# Nanobody design against an Algoriphagus HPt domain-containing protein

A glycine set within a helix marked this site on the HPt domain-containing protein from Algoriphagus. Having no side chain, it left room among hydrophobic neighbours, where the starting nanobody placed a phenylalanine. All structures and binding effects here were computed, not measured, and may be mistaken.

Target sequence: MTNNYPELHQRIAEMSEGDDDFKMELTMAIYNGLQELLQKYQEGHQEQDQVKIQQIRHKVKPTIAMFEFDDLAESLASGKEILESVGFGDQFTSHAEQFLNLVRKAITEVEYLTK

Starting nanobody: QVQLQESGGGLVQAGGSLRLSCAASGINPGLQILAWYRQTPGKQRERIAIIIPFDDIKYVDSVKGRFTISRDDAKNTMYLQMNSLIPEDTAVYYCNLRVFLGGRLLSFWGRGTQVTVSS

Predicted starting complex, target first:
Amino acid sequence: MTNNYPELHQRIAEMSEGDDDFKMELTMAIYNGLQELLQKYQEGHQEQDQVKIQQIRHKVKPTIAMFEFDDLAESLASGKEILESVGFGDQFTSHAEQFLNLVRKAITEVEYLTK
Amino acid sequence: QVQLQESGGGLVQAGGSLRLSCAASGINPGLQILAWYRQTPGKQRERIAIIIPFDDIKYVDSVKGRFTISRDDAKNTMYLQMNSLIPEDTAVYYCNLRVFLGGRLLSFWGRGTQVTVSS
Repeated sequence: MTNNYPELHQRIAEMSEGDDDFKMELTMAIYNGLQELLQKYQEGHQEQDQVKIQQIRHKVKPTIAMFEFDDLAESLASGKEILESVGFGDQFTSHAEQFLNLVRKAITEVEYLTK
Repeated sequence: QVQLQESGGGLVQAGGSLRLSCAASGINPGLQILAWYRQTPGKQRERIAIIIPFDDIKYVDSVKGRFTISRDDAKNTMYLQMNSLIPEDTAVYYCNLRVFLGGRLLSFWGRGTQVTVSS
């Protein structure tokens, strides 16, 4: 296990302001949202559905920024540029494989915080 | 700097509806946790509705099904639609904004708007 997001626990704790139940609600919301990101991005790629990709990107960007998932933010921006310039194809497939691996790592780190 | 201004409060009969607005200025939309609180005299502020990450929404049981929190990022405004009001909803309603700036959590509050529900 790597610690790709060393300040994530602190940011969640500060946002919850000492309320342990709210801390768990917030952590679960981040976990479930990253799971949805994984699912919808993969579906959008498999279906060649640019609208689905655009929608999930738009939905997650504020949270990605708020909790400083910077690698996800950079990869999302790259994927947007690829789709807008050349569309679906080998370049986007390579990007999607790398992006989904980053999302899986983020999910694993948030999952540790649910314990 | 950051300012929050509530509006839409007032006197309403039981069973009626009100829509509260909270206009924000001095801050960029979209990087925020947004909440409504209410307070009656002699009691602590109670968080009644909140929008948390990935636009997940939570309500306290006493307002669930009657109140709806929402936001309009284009207008930098948050709303609370209050339906089926009862006298126990009488309170000062506050909007609240939480955001990380420079590695610190900052919390901003509006001045409040009075809601009075008559029987």

Numbering runs sequentially along each chain, without an antibody scheme. Each trial substituted nanobody residues in the working design, the best so far, and was compared with it.

1. Isoleucine 50 to glutamine in CDR2, with leucine 105 to asparagine in CDR3, was predicted to weaken binding. Gln50 still met target Phe22, and Asn105 stayed against target Glu14 and Met15, adding a hydrogen bond to the Glu14 backbone. Burying polar amides may have cost more than that bond returned.

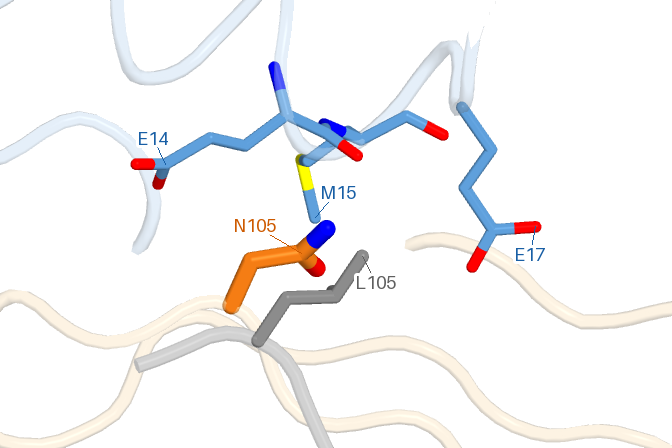
Leucine 105 to asparagine near target Glu14, Met15 and Glu17, with the old side chain gray, the new one orange and target residues blue. The close-ups each come from a single predicted structure, whose polar contacts are dashed; the text follows the consensus of the predictions, so the two can differ.

2. Phenylalanine 54 to histidine in CDR2 and phenylalanine 100 to tyrosine in CDR3 were predicted to weaken binding greatly. Phe54 had lain against target Ile30, Gly33, Leu34, Val60 and Thr63, and Phe100 against target Arg11, Glu14 and Met15. The variant could not be placed reliably, leaving no new contacts to interpret.

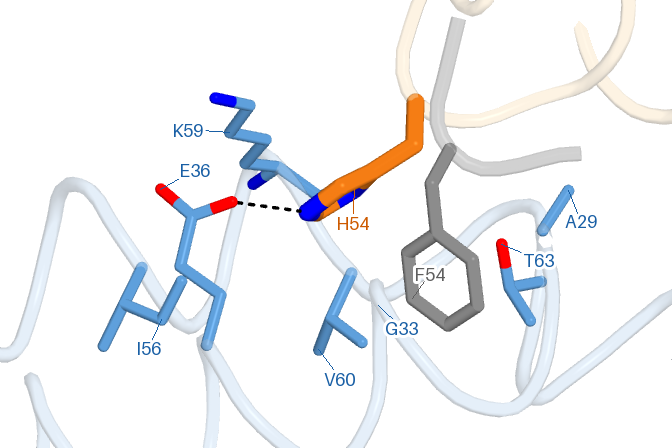
Phenylalanine 54 to histidine near target Gly33, Val60 and Thr63.

3. Glutamine 32 to alanine in CDR1, with leucine 105 to alanine, strengthened predicted binding, and both were kept. Binder position 32 only grazed target Met66 either way. Ala105 retained target Glu14 and Met15 and gained a backbone hydrogen bond to Glu14. Binder Ile33 also reached target Phe22 and Leu26, and binder Ile52 reached target Glu25, suggesting that less bulk allowed a closer fit.

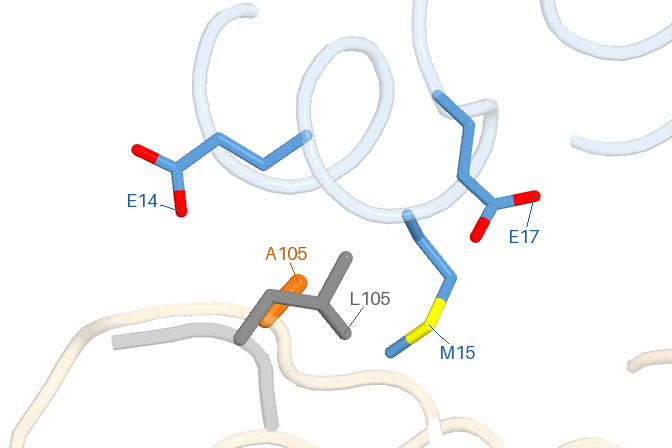
Leucine 105 to alanine beside target Glu14, Met15 and Glu17.

4. In CDR3, phenylalanine 100 to leucine and glycine 103 to serine were predicted to weaken binding. Leu100 kept target Arg11 and Met15 but exchanged Met66 for Phe67, while position 103 remained peripheral. Losing the broad ring may have outweighed a new backbone hydrogen bond from binder Gly102 to target Arg11.

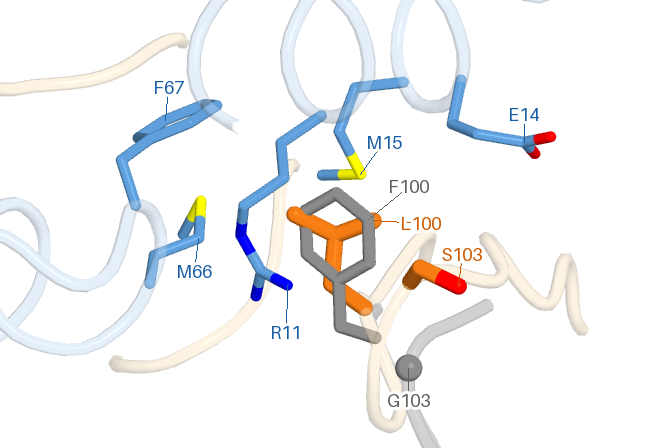
Phenylalanine 100 to leucine and glycine 103 to serine near target Arg11, Met15, Met66 and Phe67.

5. With phenylalanine 54 to tyrosine and, in CDR3, arginine 98 to asparagine, predicted binding fell sharply. Tyr54 hydrogen-bonded to target Glu36 but left Ile30 and Thr63, as though its hydroxyl had displaced the ring. Asn98 lost arginine's salt bridge to target Glu17 and hydrogen bonds to the Glu14 and Met15 backbones. The binder's framework Arg47 also lost its bridge to target Glu25.

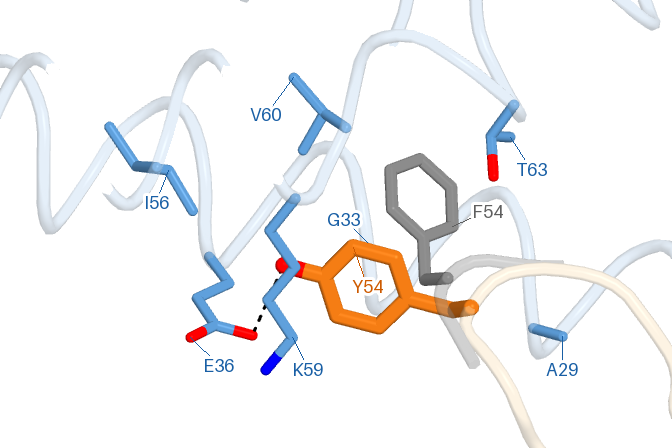
Phenylalanine 54 to tyrosine among target Gly33, Glu36, Lys59 and Val60.

6. Arginine 98 to tryptophan and arginine 104 to tryptophan, both in CDR3, were predicted to weaken binding severely. Trp98 lay against target Glu14, Met15 and Glu17 without the earlier polar bonds, and Trp104 found no stable partner. Removing two positive charges near these glutamates, or adding so much bulk, could have been responsible.

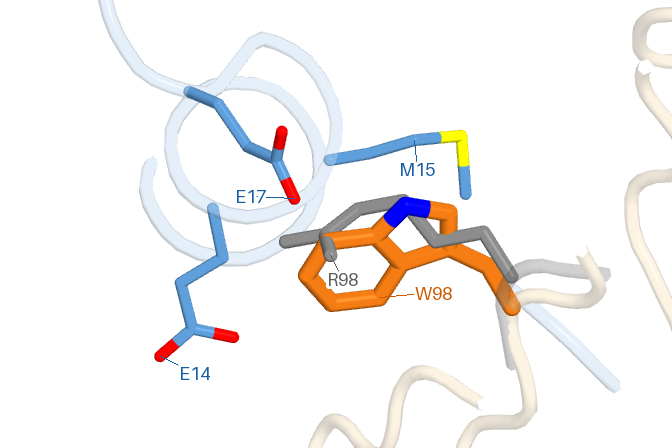
Arginine 98 to tryptophan beside target Glu14, Met15 and Glu17.

7. Alanine 105 to isoleucine weakened modelled binding. Ile105 still touched target Glu14 and Met15, but the hydrogen bonds to Glu14 from binder positions 105 and 98 disappeared. The larger, branched side chain probably hindered the loop's approach.

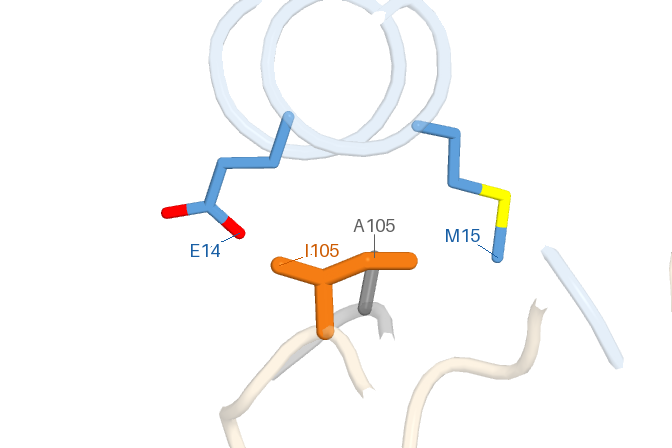
Alanine 105 to isoleucine beside target Glu14 and Met15.

8. Arginine 98 to serine with phenylalanine 100 to leucine was predicted to weaken binding. Ser98 gave up the salt bridge to target Glu17 and the backbone hydrogen bonds, and Leu100 again lost target Met66. Leucine's presence in trial 4 too cast suspicion on it, although neither trial isolated it.

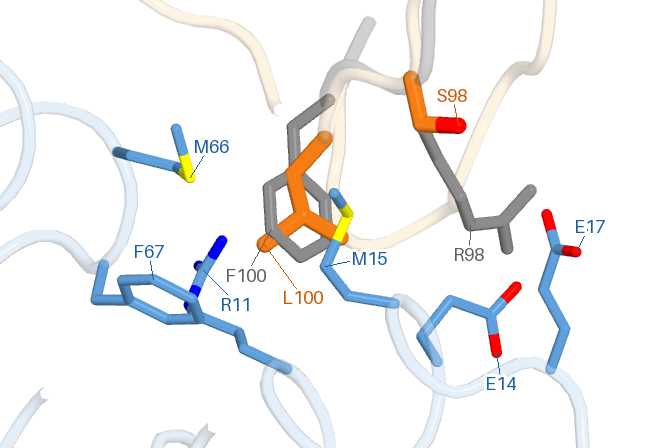
Phenylalanine 100 to leucine and arginine 98 to serine near target Met15, Glu17 and Met66.

9. Aspartate 56 to glutamate in CDR2 and valine 99 to alanine in CDR3 were predicted to strengthen binding, and joined the working design. Before and after, they merely brushed target Ala29 and Met15, respectively. Binder Phe54 gained target Leu34 and binder Lys58 gained target Glu25, but other contacts lapsed, leaving no clear explanation.

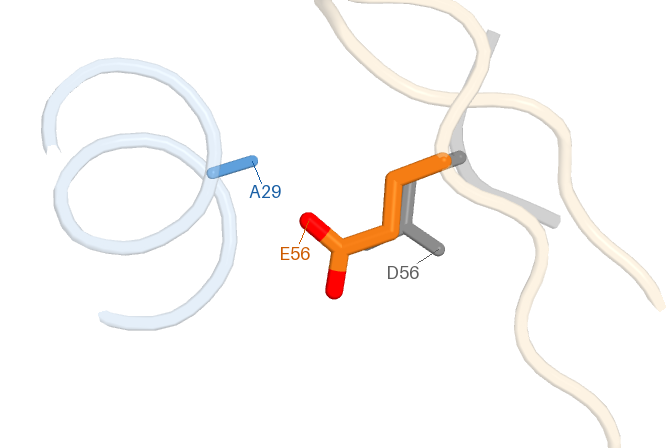
Aspartate 56 to glutamate beside target Ala29.

10. Alanine 99 to tryptophan with phenylalanine 100 to arginine gave weaker predicted binding. Trp99 hardly engaged the target. Arg100 kept the ring's partners and formed salt bridges to target Glu14 and Glu68, but sat near positively charged target Arg11. Repulsion and packing lost elsewhere may have outweighed the bridges.

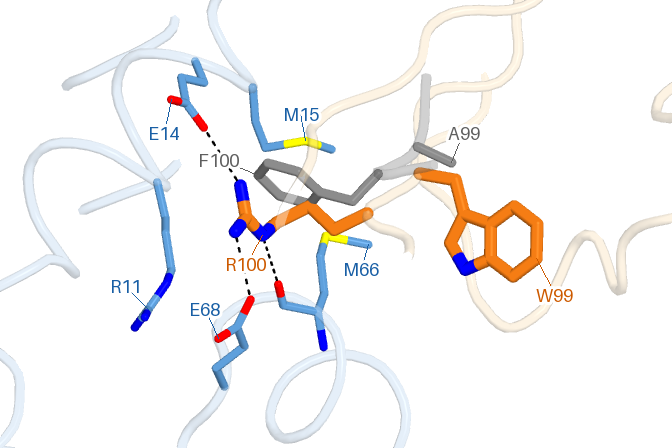
Phenylalanine 100 to arginine and alanine 99 to tryptophan near target Arg11, Glu14, Met15 and Glu68.

11. Isoleucine 33 to valine in CDR1 left predicted binding about the same and was not adopted. Val33 kept target Met15 but lost Phe22 and Leu26. Binder Ile52 picked up target Phe22, perhaps compensating.

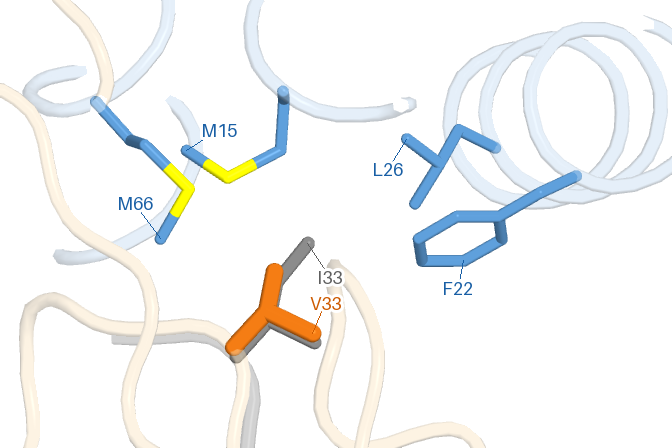
Isoleucine 33 to valine near target Met15, Phe22 and Leu26.

12. Isoleucine 52 to leucine in CDR2 was predicted to strengthen binding and was carried forward. Leu52 kept target Ala29 and lost Leu26, while binder Ile33, Pro53 and Phe54 gained target Met66, Ala29 and Ile64, respectively. Moving the side-chain branch may have seated these neighbours better, although hydrogen bonds to target Glu14 were lost.

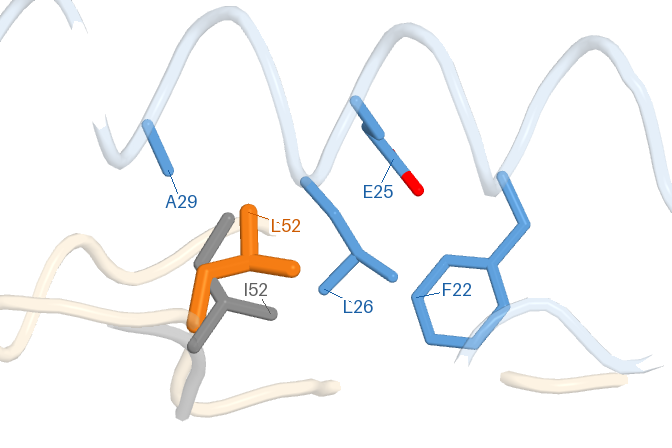
Isoleucine 52 to leucine near target Phe22, Leu26 and Ala29.

13. Isoleucine 33 to glycine, with serine 107 to leucine in CDR3, greatly weakened computed binding. Gly33 scarcely reached target Met15 and Met66, which isoleucine had covered, while position 107 stayed marginal to target Glu17. An unfilled hydrophobic space or a looser backbone seemed the likeliest cause.

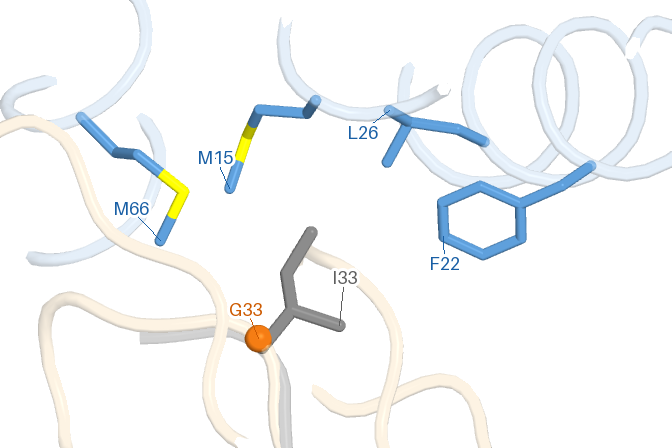
Isoleucine 33 to glycine near target Met15 and Met66.

14. Leucine 31 to tryptophan in CDR1 and phenylalanine 100 to aspartate were predicted to weaken binding. Trp31 kept target Pro62 and added Ala65. Asp100 formed a salt bridge with target Arg11 but abandoned Met15 and Met66 and approached negatively charged Glu68, probably a poor exchange.

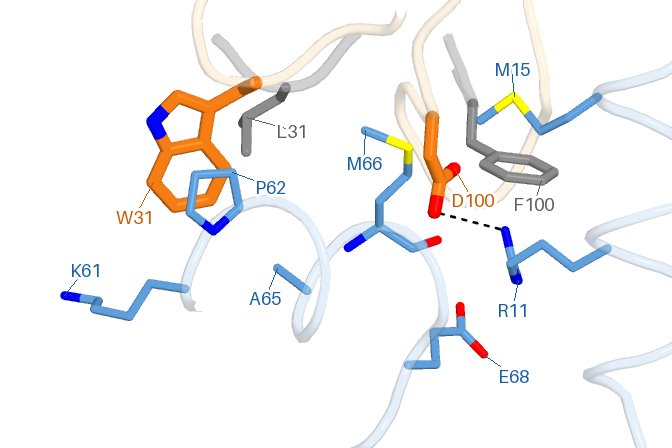
Phenylalanine 100 to aspartate and leucine 31 to tryptophan near target Arg11, Pro62, Ala65 and Glu68.

15. After phenylalanine 54 to leucine and lysine 58 to arginine in CDR2, predicted binding declined. Leu54 lost target Ile30, Leu34 and Ile64 and the backbone hydrogen bond to Thr63. A new salt bridge from Arg58 to target Glu25 apparently could not offset the emptier pocket.

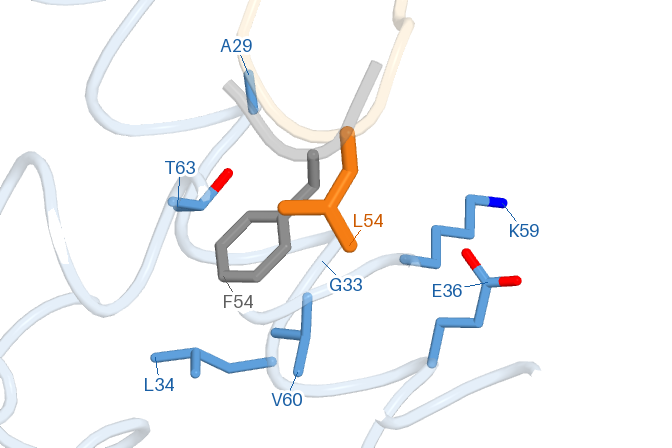
Phenylalanine 54 to leucine among target Gly33, Leu34, Val60 and Thr63.

16. Arginine 98 to serine with serine 107 to glycine made little difference to predicted binding, and neither was kept. The salt bridge to target Glu17 vanished, Gly107 stayed peripheral, and binder Phe100 gained target Phe67. The bridge therefore appeared dispensable in this setting.

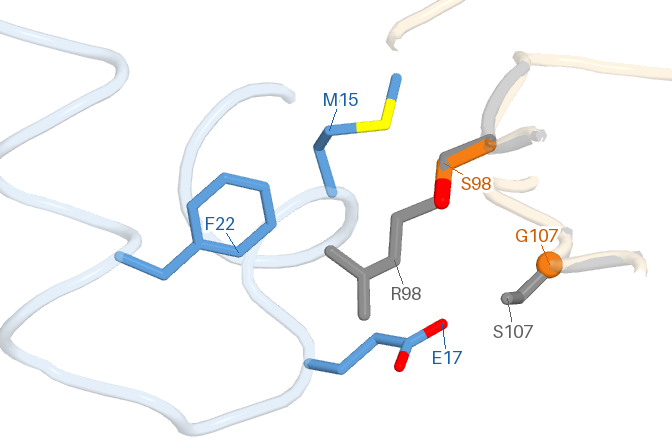
Arginine 98 to serine and serine 107 to glycine near target Met15, Glu17 and Phe22.

17. Proline 53 to threonine in CDR2, with serine 107 to histidine, was predicted to weaken binding. Thr53 exchanged target Ala29 for Thr63. His107 met target Glu17 and hydrogen-bonded to the Met15 backbone, while binder Arg98 lost its bridge. Binder Phe54 and Glu56 also lost interactions, suggesting that proline's rigidity had helped organize CDR2.

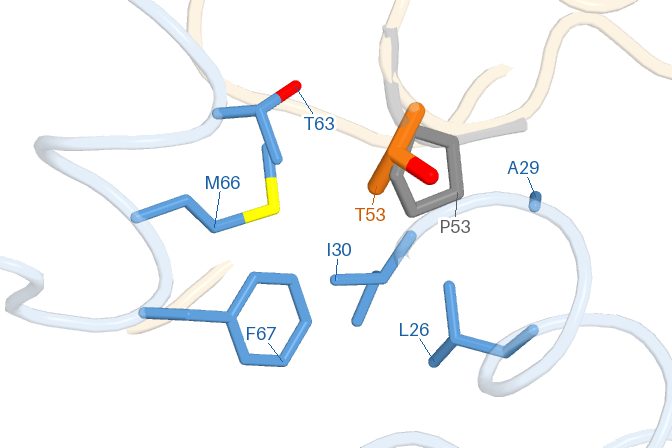
Proline 53 to threonine near target Leu26, Ala29, Thr63 and Phe67.

18. Leucine 52 to tyrosine with serine 107 to arginine lowered predicted affinity. Tyr52 spread from target Ala29 onto Phe22, Glu25 and Leu26, hydrogen-bonding to Glu25, and Arg107 formed a salt bridge with target Glu17. However, binder Ile33 lost target Met66, and binder Pro53 lost target Ala29 and Phe67. The added bulk may have unseated these neighbours.

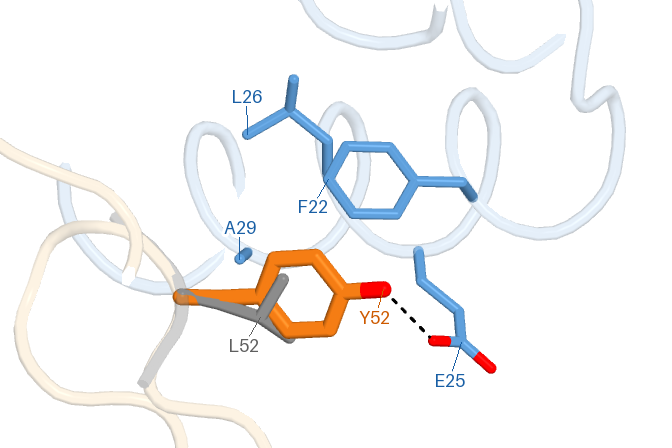
Leucine 52 to tyrosine beside target Phe22, Glu25, Leu26 and Ala29.

19. Proline 53 to tyrosine and glutamate 56 to arginine were predicted to weaken binding greatly. Tyr53 left target Ala29 for Thr63 and Met66, while Arg56 traded a hydrogen bond to target Asn32 for a salt bridge to Glu36. Binder Phe54 again lost target Ile64, consistent with a disturbed loop.

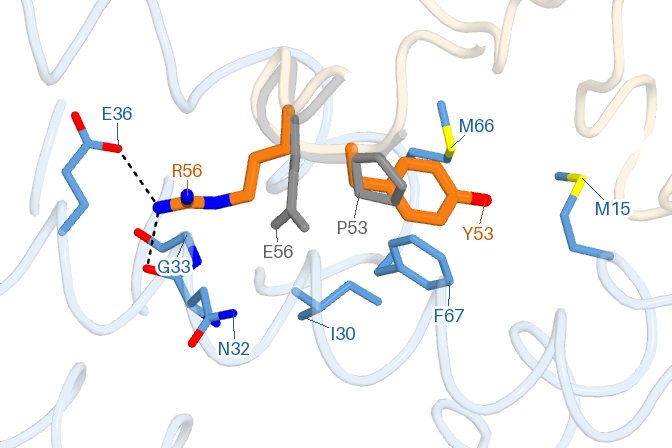
Proline 53 to tyrosine and glutamate 56 to arginine near target Ile30, Asn32, Glu36 and Met66.

The working design from trial 12 was the best overall, carrying Ala32, Leu52, Glu56, Ala99 and Ala105. It was predicted to bind far more strongly than the starting nanobody, with a confidently modelled interface.

Final nanobody: QVQLQESGGGLVQAGGSLRLSCAASGINPGLAILAWYRQTPGKQRERIAIILPFDEIKYVDSVKGRFTISRDDAKNTMYLQMNSLIPEDTAVYYCNLRAFLGGRALSFWGRGTQVTVSS

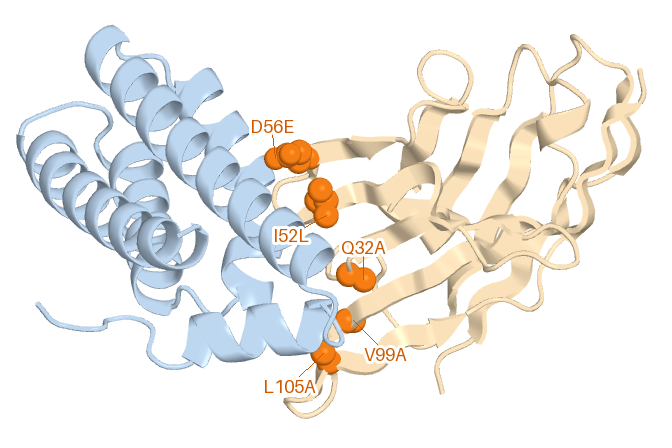
The final complex, with the target pale blue, the binder pale orange and side chains that differ from the start as orange spheres.

The predictions favored a largely hydrophobic interface. Binder Phe54 filled the pocket at target Gly33 and hydrogen-bonded through its backbone to Thr63, supported by the binder's rigid Pro53 and aliphatic Leu52. Target Met15 and Met66 were covered by binder Phe100 and Ile33, where valine also served. At binder position 105, small alanine was preferred to isoleucine. Binder Arg47, Glu56 and Arg98 supplied polar partners for target Glu25, Asn32 and Glu17, respectively, though Arg98 appeared replaceable.

The predictions disfavored designs that replaced binder Pro53 or Phe54, put glycine at 33, or put charge or leucine at 100, although all this evidence came from paired substitutions. New salt bridges and hydrogen bonds repeatedly failed to improve predicted binding when the existing hydrophobic fit was disturbed.